Engineer: The target is the bacterial large ribosomal subunit protein bL21, with this sequence: MYAIIKTGGKQYRVAEGDVITIEKLEAAAEESVTFDEVLTVVNDGDVKVGAPLVDGAKVTGKVLEHGKAKKILVFKYKAKSNYRRRQGHRQPFTKVRIESIQA

The starting binder is a nanobody, numbered sequentially along its chain: QVQLQESGGGLVQPGGSLRLSCAASGSISSLLGTGWYRQPPGKQREWVATILEDGKIGYADSVKGRFAISRDNAKNTVYLQMNDLKPEDTAVYYCNAISEEPTSWGQGTQVTVSS

Modelled complex:
Amino acid sequence: MYAIIKTGGKQYRVAEGDVITIEKLEAAAEESVTFDEVLTVVNDGDVKVGAPLVDGAKVTGKVLEHGKAKKILVFKYKAKSNYRRRQGHRQPFTKVRIESIQA
Amino acid sequence: QVQLQESGGGLVQPGGSLRLSCAASGSISSLLGTGWYRQPPGKQREWVATILEDGKIGYADSVKGRFAISRDNAKNTVYLQMNDLKPEDTAVYYCNAISEEPTSWGQGTQVTVSS
């Protein structure tokens, strides 16, 4: 059994026990979170696809940690060199363990 | 980034058949799945059929037994075979991918079922 959820503008395939790295959430470490934007649920070959969301489906997880991704080099404006690190931006993230999928 | 292009629409009589194609600009194996959606005149877009990365398939109740979705990974293409077409199947048909990044909708392909 797995689901496809949308969070932070991205989609993730998740099953119970998975650890996913997603866009930062505001919940604290060790808090439970609910993902209400469930796009698809697959159970033993039964595929439910939402229009756009699967009604009554929810995915729960536990926040493990927050962090920032490794710096990426972004060239967003022309400079005298052909390459430049734009800024020390690190994308904030949250790691979540998937606890249950309710369809 | 994978882009999807729909084709194969047209005018067909009730009971007829069409096959729609959804051609991907990149590897379709990088997608969680590919689905067909349709927007009937004056209505909201609705789900039609989906083929997932692991090969599992789902259909909307309104098309089960009449439509068949398939995938050709070598051609980076997903197909929708539509049989026993009815006037209520008239819509603009769109394909869209499930991926870690959002995808945008294409222009779609018009399917018109009329006497």

Analyst: Every structure and binding outcome here is a computed prediction rather than a measurement.

Engineer: The first candidate is L52K, in the binder's CDR2, where leucine packs against target T40 and V47. Is it predicted to be beneficial, detrimental or neutral?

Analyst: Strongly detrimental, so the starting design remains the running best. The variant has no reliable pose. Leucine suits these largely nonpolar neighbours, whereas lysine probably brings a charge that is costly to bury.

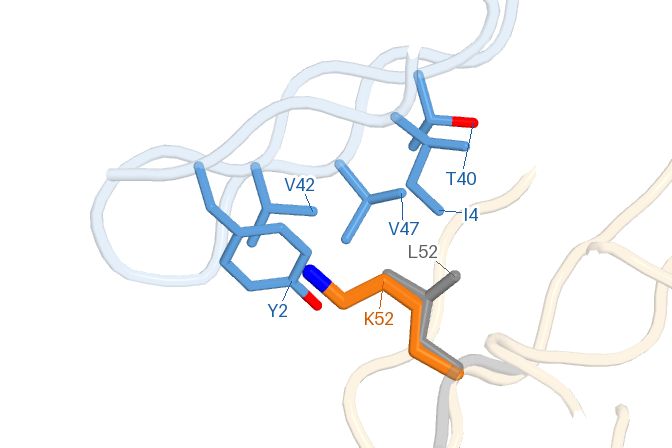
L52K is overlaid on the earlier pose near target T40 and V47, with the old side chain gray, the new one orange and target residues blue. Throughout, dashed lines are the polar contacts of just the one model drawn; the text goes by what most predictions agree on, which may be fewer bonds.

Engineer: G58T changes a CDR2 glycine that only grazes target V47. Is that a predicted gain, a loss or neutral?

Analyst: A large loss, with no dependable placement on the target. Glycine may leave needed room or allow a backbone shape that threonine resists.

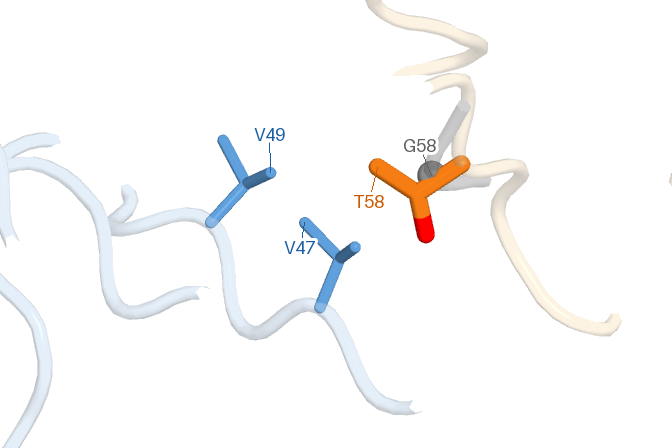
G58T is shown with target V47 and V49.

Engineer: G33L is in CDR1, where glycine makes no consistent target contact. Would it bind better or worse than the running best?

Analyst: Better in the prediction, and it becomes the running best. L33 packs against target I4 and T40. Binder L32 also gains contact with target Y12, binder L52 with target V42, and binder I98 with target Q11. Leucine probably fills an empty space over a nonpolar patch and helps its neighbours settle.

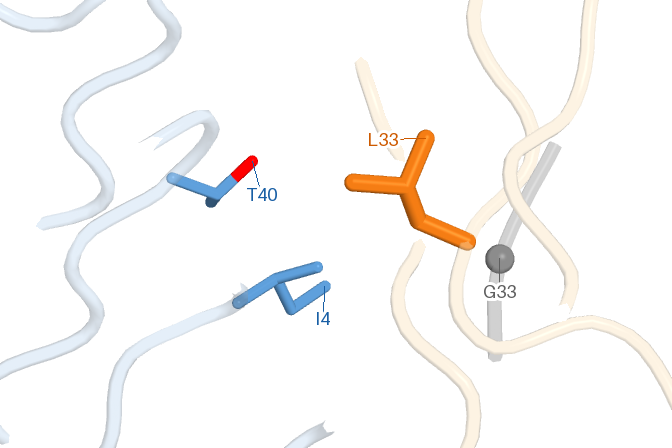
G33L is shown with target I4 and T40.

Engineer: With G33L carried forward, binder L52 rests on target Y2, V42 and V47. What is L52P expected to do to binding?

Analyst: Impair it severely. No convincing pose emerges. Proline is nonpolar, but it lacks leucine's reach and constrains the backbone, either of which could spoil the fit.

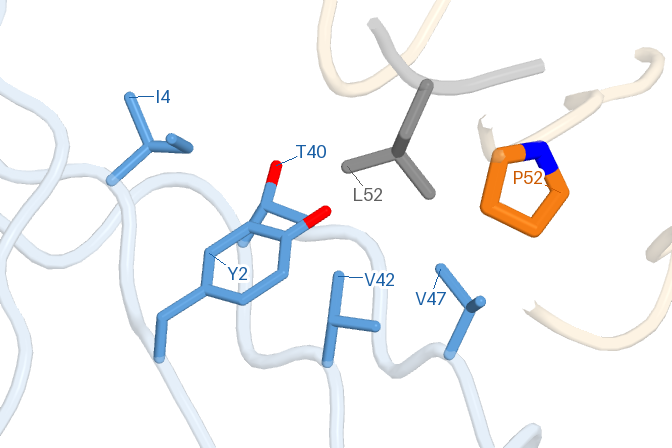
L52P is shown with target Y2, I4, T40, V42 and V47.

Engineer: In CDR3, binder E101 lightly brushes target K10 and Q11. Which predicted label fits E101Y: beneficial, detrimental or neutral?

Analyst: Neutral, so the running best stands. Tyrosine brushes the same two residues just as lightly. The position seems peripheral in this design, leaving the ring little to pack against.

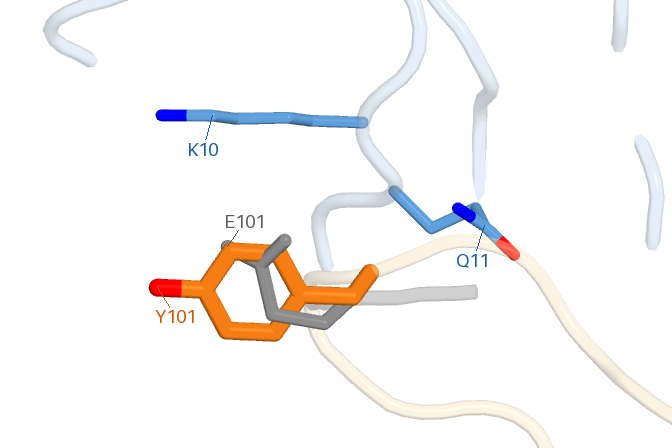
E101Y is shown with target K10 and Q11.

Engineer: Its neighbour, binder E100, also has only faint contact with target K10 and Q11. Is E100G a gain, a loss or neutral?

Analyst: A predicted loss. Glycine skims target G9, K10 and Q11, while binder L32 loses its packing on target Y12. Added flexibility may unsettle CDR3, though the contacts don't establish a cause.

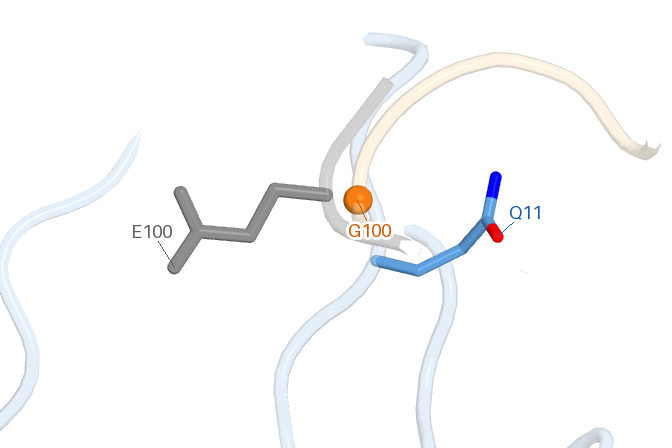
E100G is shown with target Q11.

Engineer: Would E100S, replacing that same lightly touching glutamate, bind better or worse than the running best?

Analyst: Far worse, by prediction, and its pose is uncertain. Both serine and glycine give up glutamate's length and charge, but the sparse contacts don't explain why serine costs so much.

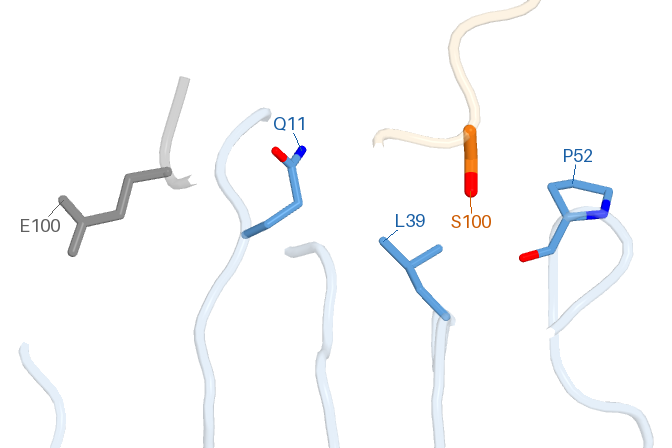
E100S is overlaid on the earlier pose with target Q11, L39 and P52.

Engineer: Binder I57, in CDR2, scarcely meets target V47. What does I57E do to binding?

Analyst: It is predicted to impair it greatly. Glutamate has the same marginal contact, and binder L32 loses target Y12. That hardly accounts for so large a drop. Isoleucine may help support the nanobody's own loop.

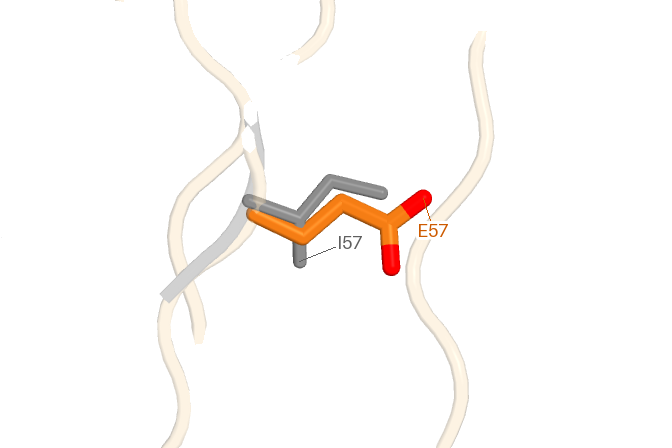
I57E is shown, with no target residue near enough to be drawn.

Engineer: L52Y puts an aromatic ring where the binder's leucine packs against target Y2, V42 and V47. Beneficial, detrimental or neutral?

Analyst: Highly detrimental in the prediction, without a trustworthy pose. A broad, rigid ring probably fits poorly in a space that accommodates leucine's compact branch.

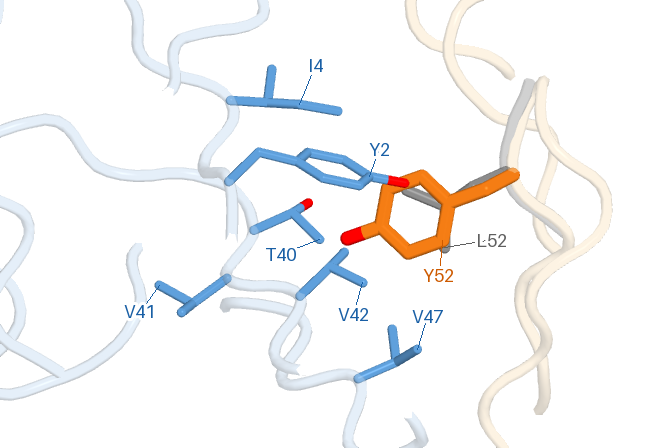
L52Y is overlaid on the earlier pose with target Y2, T40, V42 and V47.

Engineer: And L52W, replacing the same leucine against those three target residues: gain, loss or neutral?

Analyst: A large predicted loss, again with no settled pose. Lysine, proline, tyrosine and tryptophan all fare badly here, which suggests that the site needs leucine's size and shape as well as its nonpolar character.

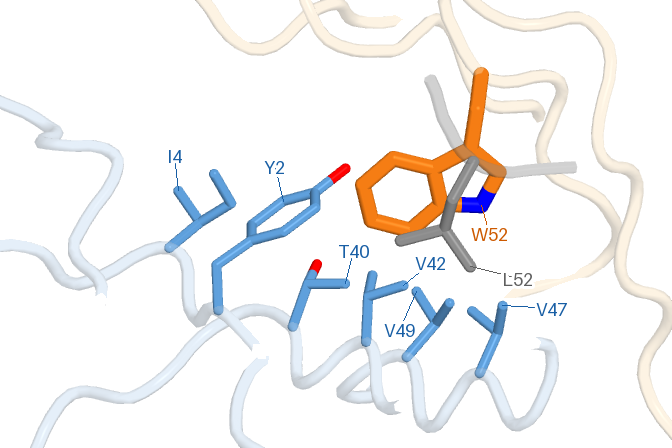
L52W is shown with target Y2, T40, V42, V47 and V49.

Engineer: Binder D54, in CDR2, packs against and hydrogen-bonds to target Y2, and forms a salt bridge with target R13. Would D54I bind better or worse?

Analyst: Much worse, as modelled, and it cannot be placed with confidence. Isoleucine's side chain can make neither a hydrogen bond nor a salt bridge, so this replacement probably removes a polar anchor.

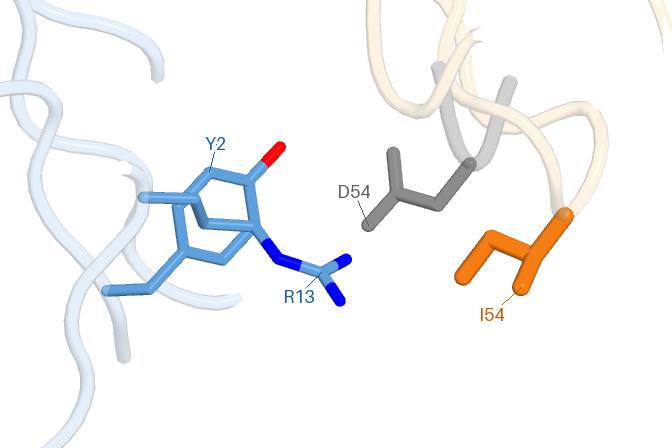
D54I is shown with target Y2 and R13.

Engineer: Next door, binder E53 also forms a salt bridge with target R13. What does E53Q do to binding?

Analyst: It is predicted to enhance it, and joins G33L in the running best. Q53 only grazes target R13. Binder D54 also loses its salt bridge to that arginine, and binder I98 loses its packing on target L39. These contacts don't explain the improvement. One possibility is that glutamine relieves repulsion between adjacent acidic side chains while keeping glutamate's size.

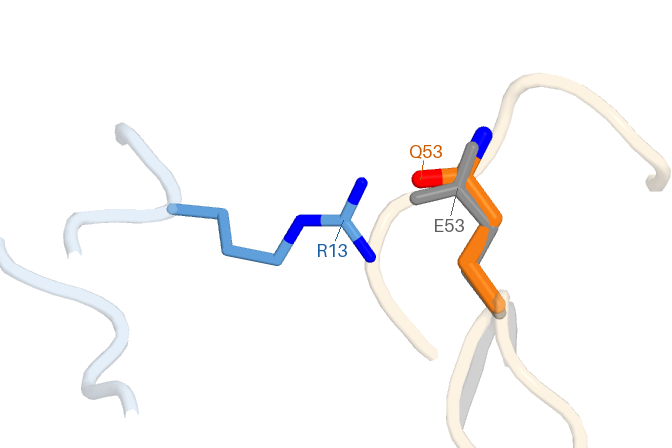
E53Q is shown with target R13.

Engineer: In this design, binder T103 in CDR3 hydrogen-bonds to target Q11. Is T103R beneficial, detrimental or neutral?

Analyst: The prediction is detrimental. Arginine makes only glancing contact with target Q11, and the backbone hydrogen bonds from binder S99 and E101 to that residue disappear too. Threonine's short polar side chain probably suits this close network better than a long charged one.

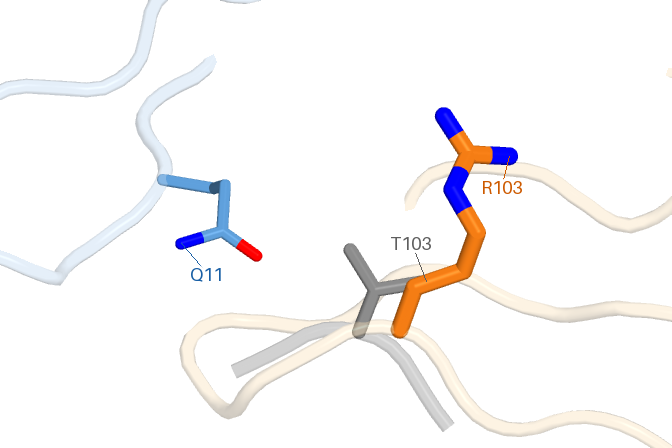
T103R is shown with target Q11.

Engineer: Binder E100 now shares a backbone-to-backbone hydrogen bond with target Q11. Is E100D a gain, a loss or neutral?

Analyst: A predicted loss. D100 merely skims target G9 and Q11, and binder S99 loses its backbone bond to Q11. Binder L32 and K56 lose their packing on target Y12 and D44, respectively, although binder T50 picks up target V49 and binder I98 regains target L39. Charge alone seems insufficient. Glycine, serine and aspartate are all shorter than glutamate, whose length or backbone preference may help hold the loop.

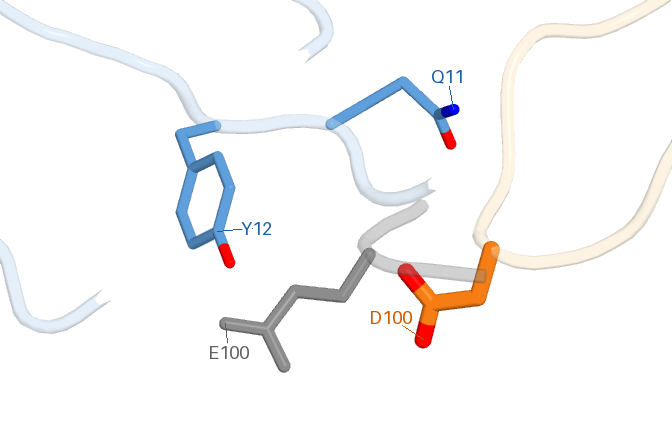
E100D is shown with target Q11 and Y12.

Engineer: In CDR1, binder L32 packs against target I4, Q11 and Y12. Would L32V bind better or worse than the running best?

Analyst: It is expected to bind far worse, and no reliable pose is found. Valine is shorter and branches closer to the backbone, so it probably cannot span the same patch.

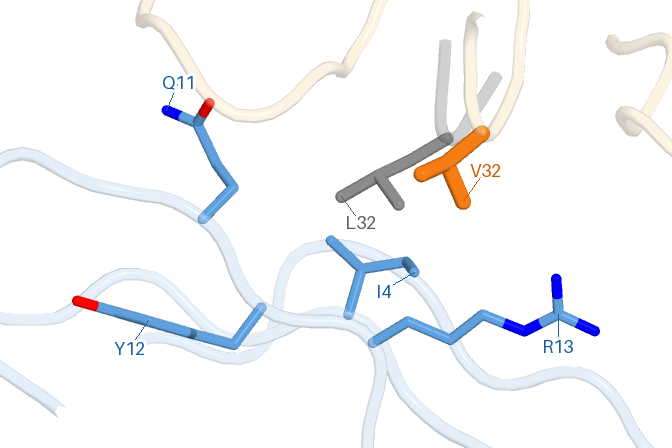
L32V is shown with target I4, Q11, Y12 and R13.

Engineer: Binder S99, in CDR3, makes a backbone hydrogen bond to target Q11. What does S99T do to binding?

Analyst: It impairs predicted binding. The hydrogen bond survives, and binder I98 gains packing on target L39, so the contacts leave the decline unexplained. The extra methyl group might crowd the loop internally.

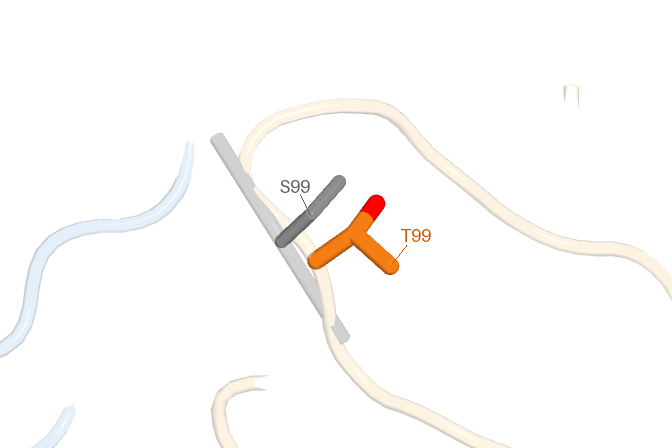
S99T is shown, with no target residue near enough to be drawn.

Engineer: G58W returns to the CDR2 glycine that grazes target V47. Beneficial, detrimental or neutral?

Analyst: Strongly detrimental, by prediction. The binder adopts a different pose, with W58 against target R13. Taken with the threonine result, this suggests that the original arrangement depends on glycine's small size or backbone freedom.

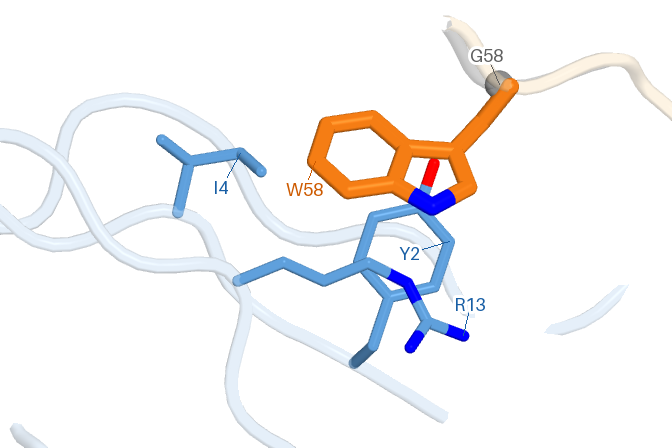
G58W is shown with target Y2, I4 and R13, with the old binder overlaid on the variant's pose.

Engineer: Binder P102, in CDR3, sits lightly against target G9 and Q11. Is P102S a gain, a loss or neutral?

Analyst: A predicted gain, carried forward with G33L and E53Q. Serine only brushes target Q11, and binder T50 gains packing on target V49. Meanwhile, binder L32 loses target Y12, and binder S99 and E101 lose their backbone bonds to target Q11. The contacts give no clear reason for the gain, but removing proline's constraint may let CDR3 sit more comfortably.

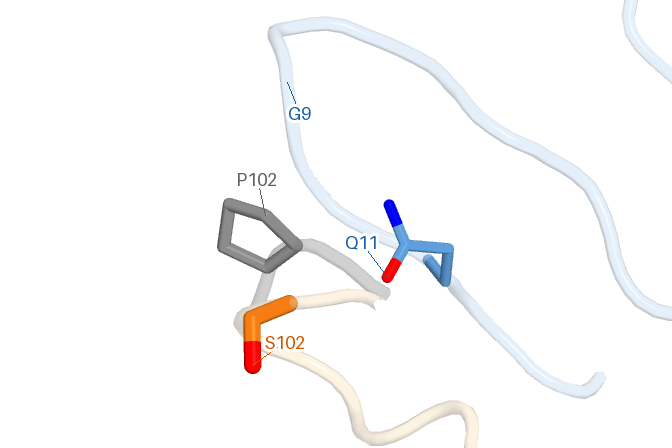
P102S is shown with target G9 and Q11.

Engineer: T50S changes that CDR2 threonine resting on target V49. Would it bind better or worse than the running best?

Analyst: Neither. It is predicted to bind about the same and is not kept. Serine has little contact with target V49, and binder L33 loses target I4, while binder framework residue Y37 gains packing on target A51. These shifts may offset each other.

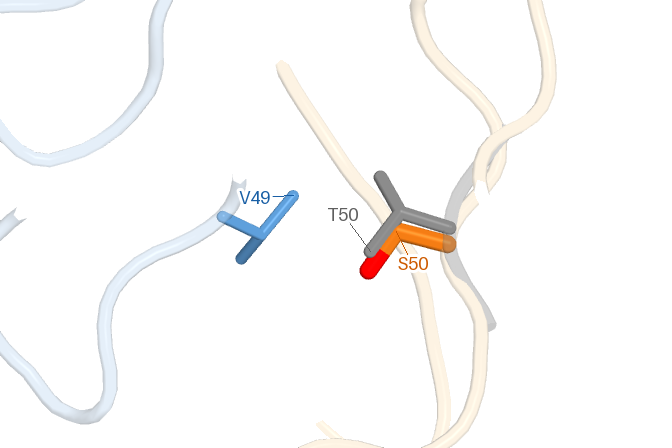
T50S is shown with target V49.

Engineer: Which design is best overall?

Analyst: The one carrying G33L, E53Q and P102S. It is predicted to bind far better than the start, with a confidently modelled interface, and its sequence is: QVQLQESGGGLVQPGGSLRLSCAASGSISSLLLTGWYRQPPGKQREWVATILQDGKIGYADSVKGRFAISRDNAKNTVYLQMNDLKPEDTAVYYCNAISEESTSWGQGTQVTVSS

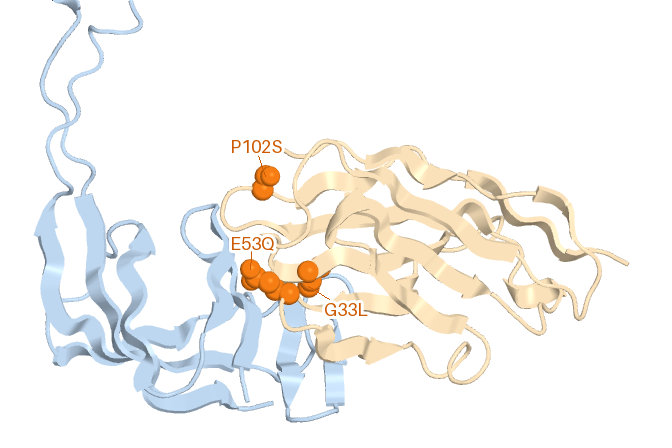
The final complex is shown with the target pale blue, the binder pale orange and the side chains that differ from the start as orange spheres.

Engineer: What does this target want from a binder?

Analyst: The predictions favor closely fitted nonpolar side chains on its strands. Binder L32 and L33 cover target I4, and binder L32 and I98 pack against target Q11. Binder L52 fits against target Y2, V42 and V47. Binder W47 and T50 meet target V49, though serine also serves at 50, and binder K56 lies against target V42 and D44.

Around that packing, they favor specific polar partners. Binder D54 hydrogen-bonds to target Y2 and, in the final design, again forms a salt bridge with target R13, while neutral glutamine is preferred at binder position 53. In CDR3, binder E100 makes a backbone bond to target Q11, and serine is preferred to proline at 102. Binder E101 ends up in a salt bridge with target K10, although tyrosine is tolerated there in an earlier design.

On the binder, the predictions argue against shortening L32 or E100, putting charge, proline or aromatic bulk at 52, making D54 nonpolar, making I57 acidic, or enlarging G58, S99 or T103. A replacement can look conservative, or make a new contact, and still weaken predicted binding.